The target was a type II toxin-antitoxin system RelE/ParE family toxin from Brevundimonas.

Target sequence: MRIRLSPDAIQDRRRVIAFLQNVNPNAARRASQTIIGAIAQLAQTPLMGIDLDGLRHLYIRFGDSGYVVQYRVDADTVFVARIFHAREER

Starting nanobody, numbered sequentially along the chain: QVQLVESGGGLVQPGGSLRLSCAASGFTLSSYFMGWFRQDPGKEREFVAALFAGSSRTAYADSVKGRFTISRDNAKNTLYLQMNNPKPEDTAVYYCARPRTDIGGPAPELYGYWGQGTQVTVSS

Backbone model:
């Protein structure tokens, strides 16, 4: 399956990593790699996230918290809509 | 020494209620994505509900939405499943589970730590 990130998801990834970059650059690098790797797994396992009314949520643990990737599966494409830190309110 | 111990199962009437508990030890429950699963004899484990780490975000299988509620008590390090309006098809052994890796989701294969299970029987 193809992976595509929305403009919002691209900004979201930059935002969640930028916060960590300021306090721990090594952790920011690891978090970035973890998020990228988990999104890449969706190409082979697109149904790995939990379906919430047609929008899937992939939870990725990192440290004592984690990240949530919101995505949709369309035909041959995984479309990543948003990326949040797990403790963010929506 | 991760350990999960389910309790609270039993016989319940359709339309009644029952609360399952999962006492966790060896880890801080609120730091992990946690799931409830159930299994009929001869069948694979089925996803029921999940509670995301670090938040109150939840997810439910369509078959239990509006009837079951997952929650946790951080002070008791305990996960709950409140079962309202149970139906005969909810009869199963119920398990709580924690993922093997950093990925949480609905597939039982993602989980490496399971309790022993607690039987719930909804009378017909």
């Amino acid at each position: 399956m193809r992976i595509r990130l929305s403009p919002d998801a691209i900004q979201d990834r930059r935002r969640v990593i930028a916060f960590l970059q300021n306090v721990n650059p090594n952790a920011a690098r690891r978090a970035s790699q973890t998020i990228i790797g988990a999104i890449a797994q969706l190409a082979q396992t697109p149904l790995m996230g939990i379906d919430l009314d047609g929008l899937r949520h992939l939870y990725i643990r990192f440290g004592d918290s984690g990240y949530v990737v919101q995505y949709r599966v369309d035909a041959d494409t995984v479309f990543v809509a948003r990326i949040f830190h797990a403790r963010e309110e929506r | 020494q991760v350990q999960l111990v389910e309790s609270g199962g039993g016989l319940v009437q359709p339309g009644g209620s029952l609360r399952l508990s999962c006492a966790a030890s060896g880890f801080t429950l609120s730091s992990y994505f946690m799931g409830w699963f159930r299994q009929d004899p001869g069948k694979e484990r089925e996803f029921v509900a999940a509670l995301f780490a670090g938040s109150s975000r939840t997810a439910y299988a369509d078959s239990v939405k509006g009837r079951f509620t997952i929650s946790r008590d951080n002070a008791k390090n305990t996960l709950y499943l409140q079962m309202n309006n149970p139906k005969p098809e909810d009869t199963a052994v119920y398990y709580c589970a924690r993922p093997r890796t950093d990925i949480g989701g609905p597939a039982p294969e993602l989980y490496g730590y399971w309790g022993q299970g607690t039987q719930v029987t909804v009378s017909s």

Nothing was measured experimentally; all structures and binding effects were computational predictions.

Trial 1 introduced S55T+G105F, and predicted binding was far weaker. In the starting binder, S55 in CDR2 had grazed target A86, and G105 in CDR3 had grazed target M48. The variant could not be placed reliably on the target. Glycine fits tight spaces and allows unusual backbone angles, so a phenyl ring may have crowded the loop, although its effect was not separated from that of S55T.

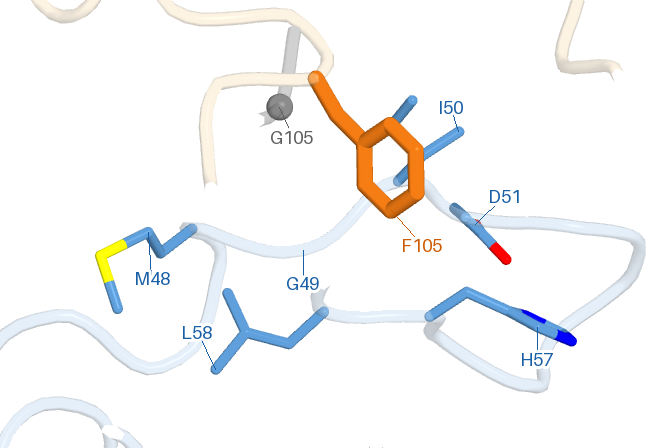
G105F overlaid on the earlier pose near target M48, G49 and I50, with the old side chain gray, the new one orange and target residues blue. Throughout, dashed lines are the polar contacts of just the one model drawn; the text follows the consensus of the predictions, so the two can differ.

Trial 2, Y32L+R57K, was strongly disfavored by the calculation. Binder Y32 in CDR1 had rested against target R61, while R57 in CDR2 had lightly touched target H57, V68, Q70, E88 and R90. No dependable binding mode emerged. Leucine lacks the flat ring that suits an arginine neighbor, and lysine lacks arginine's broad hydrogen-bonding group; either loss could have mattered.

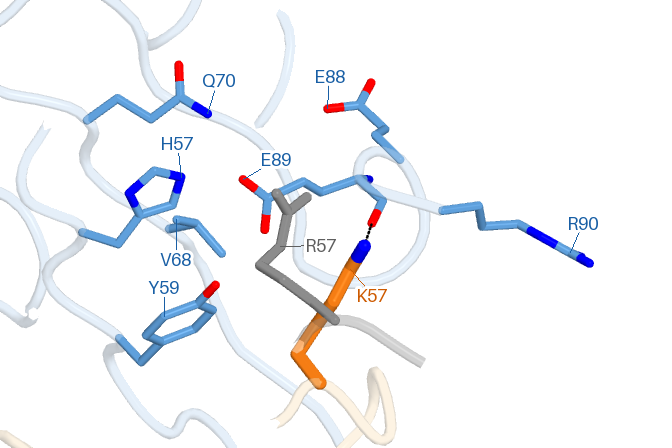
R57K beside target H57, V68, Q70, E88 and R90.

With D102T+A107L in trial 3, the modelled interface improved, and both CDR3 mutations were carried forward. T102 gave up the aspartate's salt bridge to target R61 but kept the packing and backbone hydrogen bond with that residue. Binder A107 had made no steady contact, whereas L107 brushed target T45, L47 and M48. Elsewhere, binder L110 settled against target M48, and binder F52 lost its packing on target I50. Better nonpolar coverage around the methionine may have contributed, but the trial did not separate the mutations.

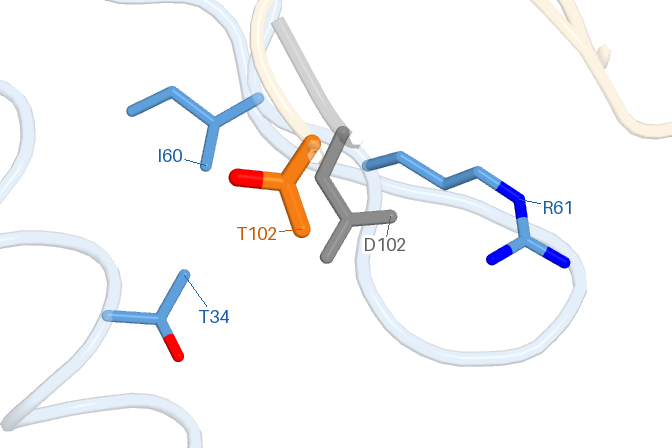
D102T beside target T34, I60 and R61.

Trial 4 added S55Y to the best design so far and weakened predicted binding. Where the CDR2 serine had skimmed target A86, tyrosine packed against target R87. Binder F52 regained target I50, while binder R57 left target F84 to pack and form a salt bridge with target E89. The new contacts apparently did not repay this rearrangement, and S55 stayed.

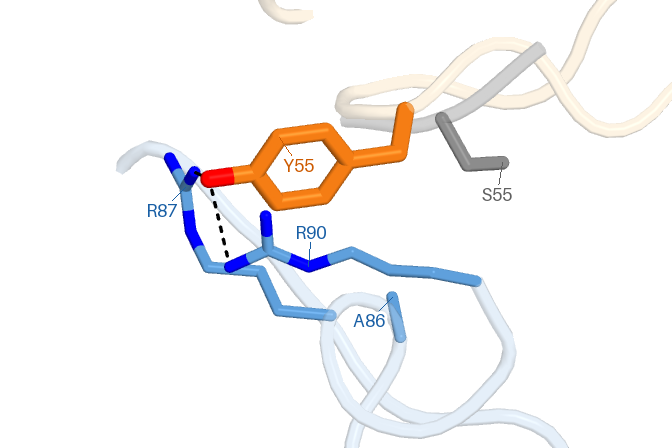
S55Y beside target A86, R87 and R90.

In trial 5, G105D+L107E made the modelled interface deteriorate sharply. Binder G105 had lain at the edge of target M48 and I50, and binder L107 near target T45, L47 and M48. The variant had no convincing placement. Carboxylates are costly to remove from water, and this largely nonpolar patch probably offered little compensation.

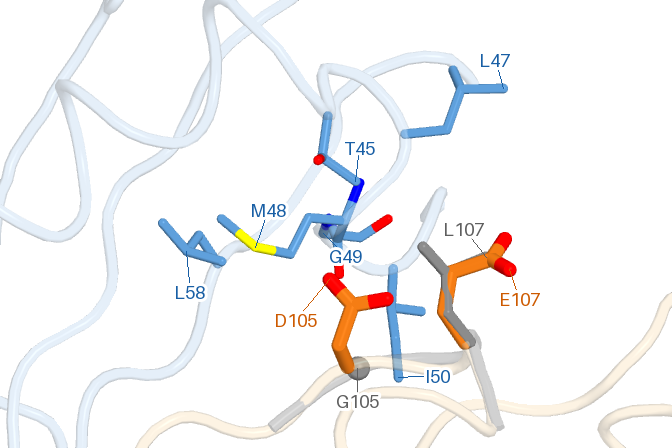
G105D+L107E overlaid on the earlier pose near target T45, L47, M48 and I50.

Trial 6 tested R57N+G105N, which gave much weaker predicted binding. In the best design so far, binder R57 lay against target F84 and hydrogen-bonded to the backbone of target R90. Asparagine may have been too short to do the same, or too large and polar to replace binder G105 beside target M48 and I50. Without a reliable model of the complex, both explanations remained open.

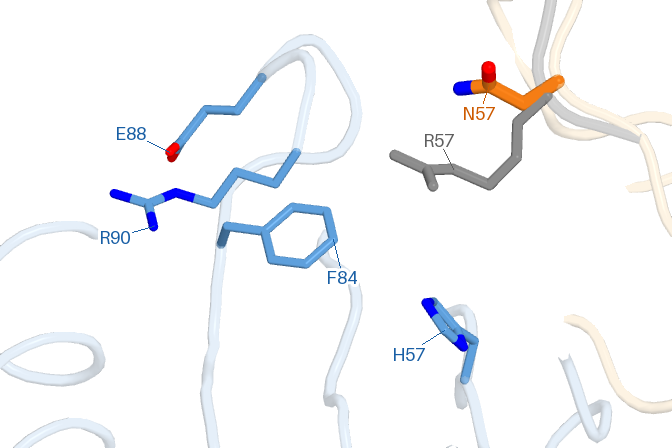
R57N overlaid on the earlier pose near target H57, F84, E88 and R90.

The mutations of trial 7, S31K+L107S, were heavily disfavored. In CDR1, K31 exchanged the serine's backbone-mediated hydrogen bond with target R61 for packing and a salt bridge with target D64. In CDR3, S107 lost the leucine's light contacts. Binder L110 also came off target M48, and binder R57 off target F84. The added charge pair seemed a poor trade for these losses.

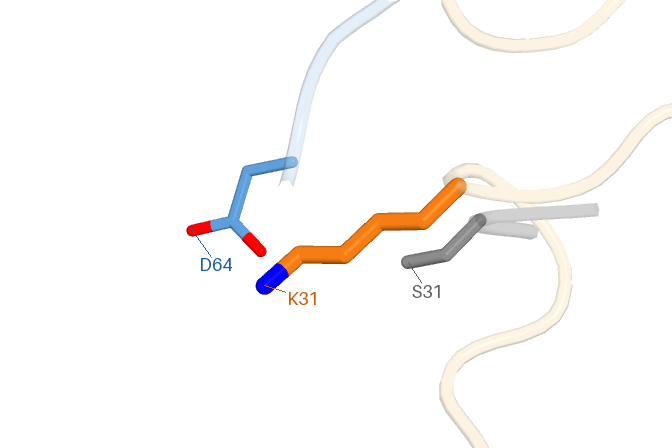
S31K beside target D64.

Trial 8 combined F33D+G104M, and predicted binding fell steeply. Binder F33 in CDR1 had covered target I50 and Y59, and G104 in CDR3 had hydrogen-bonded to that same tyrosine, backbone to backbone. The variant's position was uncertain. Aspartate put a charge where a ring had packed, while methionine may have obstructed the close approach of the backbones.

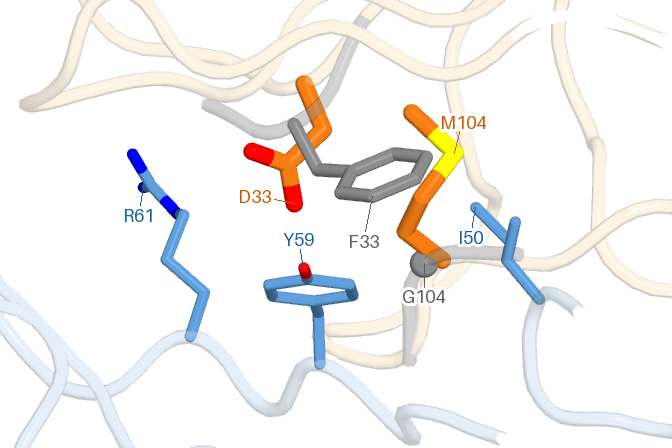
F33D+G104M beside target I50, Y59 and R61.

Trial 9 introduced P106S, and predicted binding was far stronger, making this the best design so far. The CDR3 proline had packed against target G49 and I50. Serine kept the I50 contact and added a backbone-to-backbone hydrogen bond with target M48 and a hydrogen bond to the backbone of target G49. Unlike proline, serine has a backbone NH and a hydroxyl, which probably let it satisfy the exposed backbone of this target loop. Binder L107 also closed onto target L47. The gain came despite binder D62 approaching the like charge of target D53.

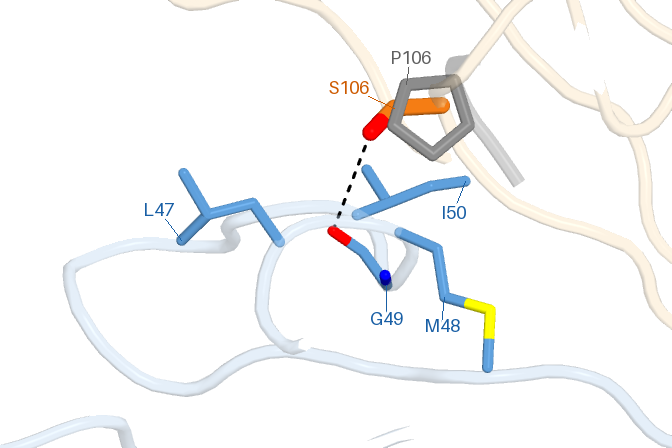
P106S beside target L47, M48, G49 and I50.

In trial 10, G104S+G105Q caused a large deterioration of the modelled interface. These binder glycines had supplied the backbone bond to target Y59 and light contact with target M48 and I50. No trustworthy complex was obtained without them, suggesting that this stretch of CDR3 needed their small size or conformational freedom.

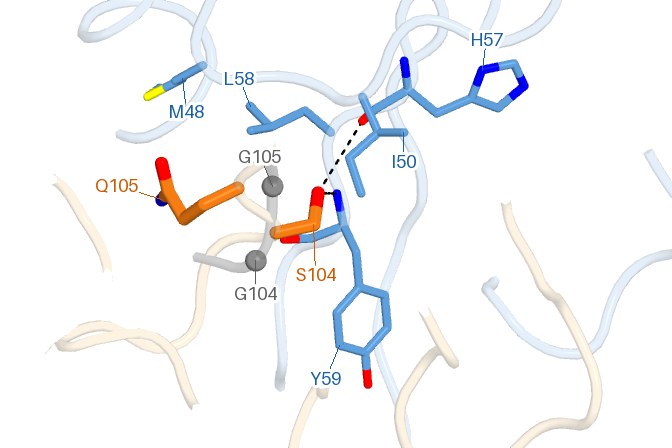
G104S+G105Q beside target M48, I50, H57, L58 and Y59.

Trial 11, R57A+S106P, was strongly disfavored by the calculation. Alanine removed the long binder side chain that had reached target F84, and proline removed the donors available to the backbone of target M48 and G49. The binder found no clear placement. Because the trial 3 design had docked with P106 and differed only at position 57, the missing arginine was probably part of the cause.

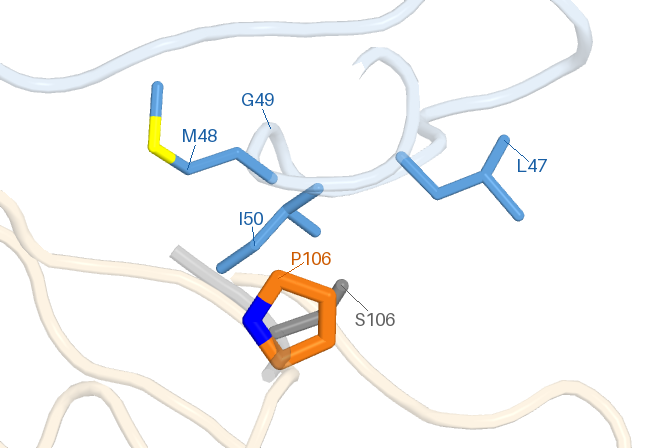
S106P beside target L47, M48, G49 and I50.

With F52L+L110V in trial 12, predicted binding became much weaker. F52 in CDR2 had packed against target Y59 and V68, and L110 in CDR3 against target M48. Both replacements were nonpolar but smaller, and the complex could not be modelled with confidence. Reach and shape therefore seemed to matter at one or both positions.

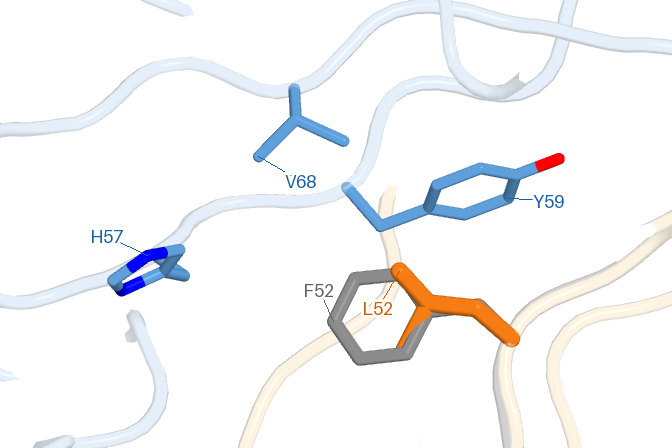
F52L beside target H57, Y59 and V68.

Trial 13 tested F52Y+T101G, which the calculation favored, and both mutations entered the best design so far. Binder Y52 kept the aromatic packing on target Y59 and V68, while CDR3 position 101 had no steady contact before or after. Binder F33, A53 and T102 lost packing on target I50, Y59 and R61, respectively. The contacts did not explain the gain, though glycine may have relaxed the loop.

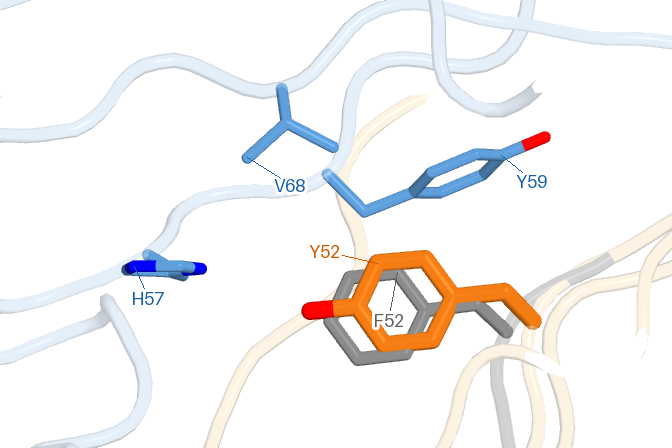
F52Y beside target H57, Y59 and V68.

In trial 14, R57K+G105A gave weaker predicted binding. Binder K57 lost the arginine's packing on target F84 and bonded to the backbone of target R90 instead of A86. Binder A105 packed against target M48, and binder T102 regained packing on target R61. However, a hydrogen bond from binder S106 moved from target G49 to M48, and binder L107 slipped off target L47. Even a methyl group may have disturbed CDR3, although the lysine could equally have been responsible.

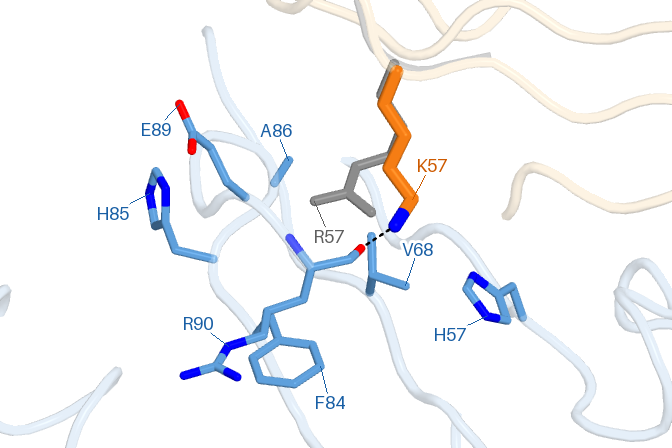
R57K beside target F84, H85, A86 and R90.

Trial 15 made the reversion T102D, and the modelled interface deteriorated greatly. Aspartate did not recover its original salt bridge to target R61, and it lost the threonine's backbone bond as well. The binder shifted, with A59 leaving target L52, I103 leaving target M48, and S106 losing its bond to target G49. This single mutation showed that threonine was preferred in this background, and that a residue's earlier contacts need not return once its neighbors have changed.

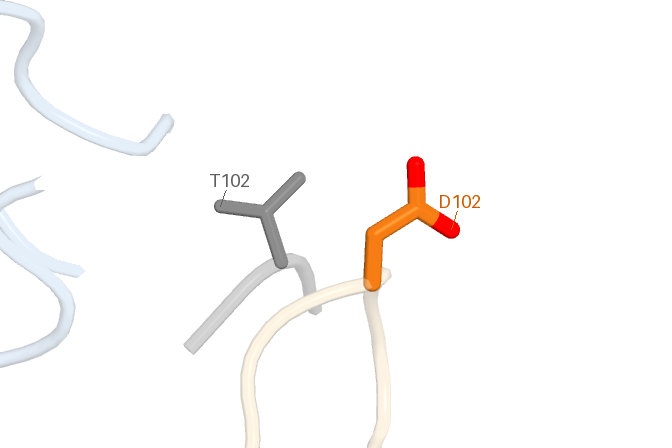
T102D with the old binder overlaid on the new pose and no target residue close enough to draw.

Trial 16 paired F33D+R57S, and predicted binding was far weaker. Binder F33 had rested on target Y59, while binder R57 had lain against target F84 and bonded to the backbone of target A86. No reliable pose remained. Short polar side chains probably could not supply this packing, though their separate costs were unknown.

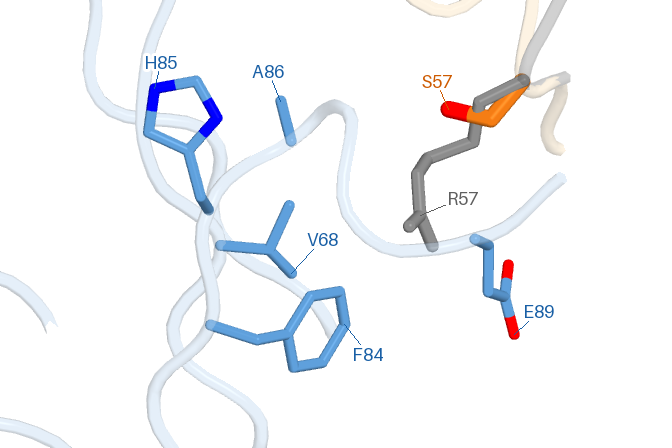
R57S overlaid on the earlier pose near target V68, F84, H85, A86 and E89.

The best design overall carried F52Y+T101G+D102T+P106S+A107L, with a confidently modelled interface and far stronger predicted binding than the start.

Final sequence: QVQLVESGGGLVQPGGSLRLSCAASGFTLSSYFMGWFRQDPGKEREFVAALYAGSSRTAYADSVKGRFTISRDNAKNTLYLQMNNPKPEDTAVYYCARPRGTIGGSLPELYGYWGQGTQVTVSS

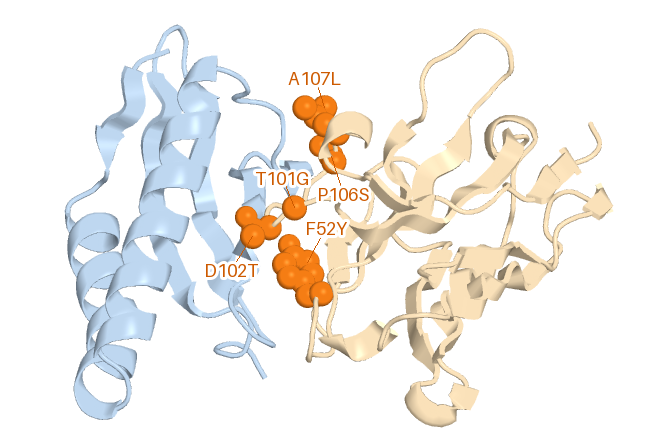
The final complex, with the target pale blue, the binder pale orange and side chains that differ from the start as orange spheres.

The predictions favored a binder whose CDR3 hydrogen-bonded to the target's backbone, through T102 to target R61, G104 to target Y59, and S106 to target M48 and G49. Serine over proline at 106 and threonine over aspartate at 102 had the most direct support. Nonpolar side chains surrounded these bonds, with binder I103, L107 and L110 gathered on target M48 and its neighbors.

Outside CDR3, the favored design kept aromatic rings at binder positions 32, 33 and 52, the first against target R61 and the others against target Y59, and arginine at 57 against target F84. Framework F47 and A59 covered target I50, and framework K65 paired with target D53, although these were never varied. The calculation disfavored tyrosine at binder position 55 and every variant that replaced binder G104, G105 or R57, made position 107 polar, or removed one of those rings. Apart from S55Y, these warnings came from paired mutations, so they applied less certainly to any one position.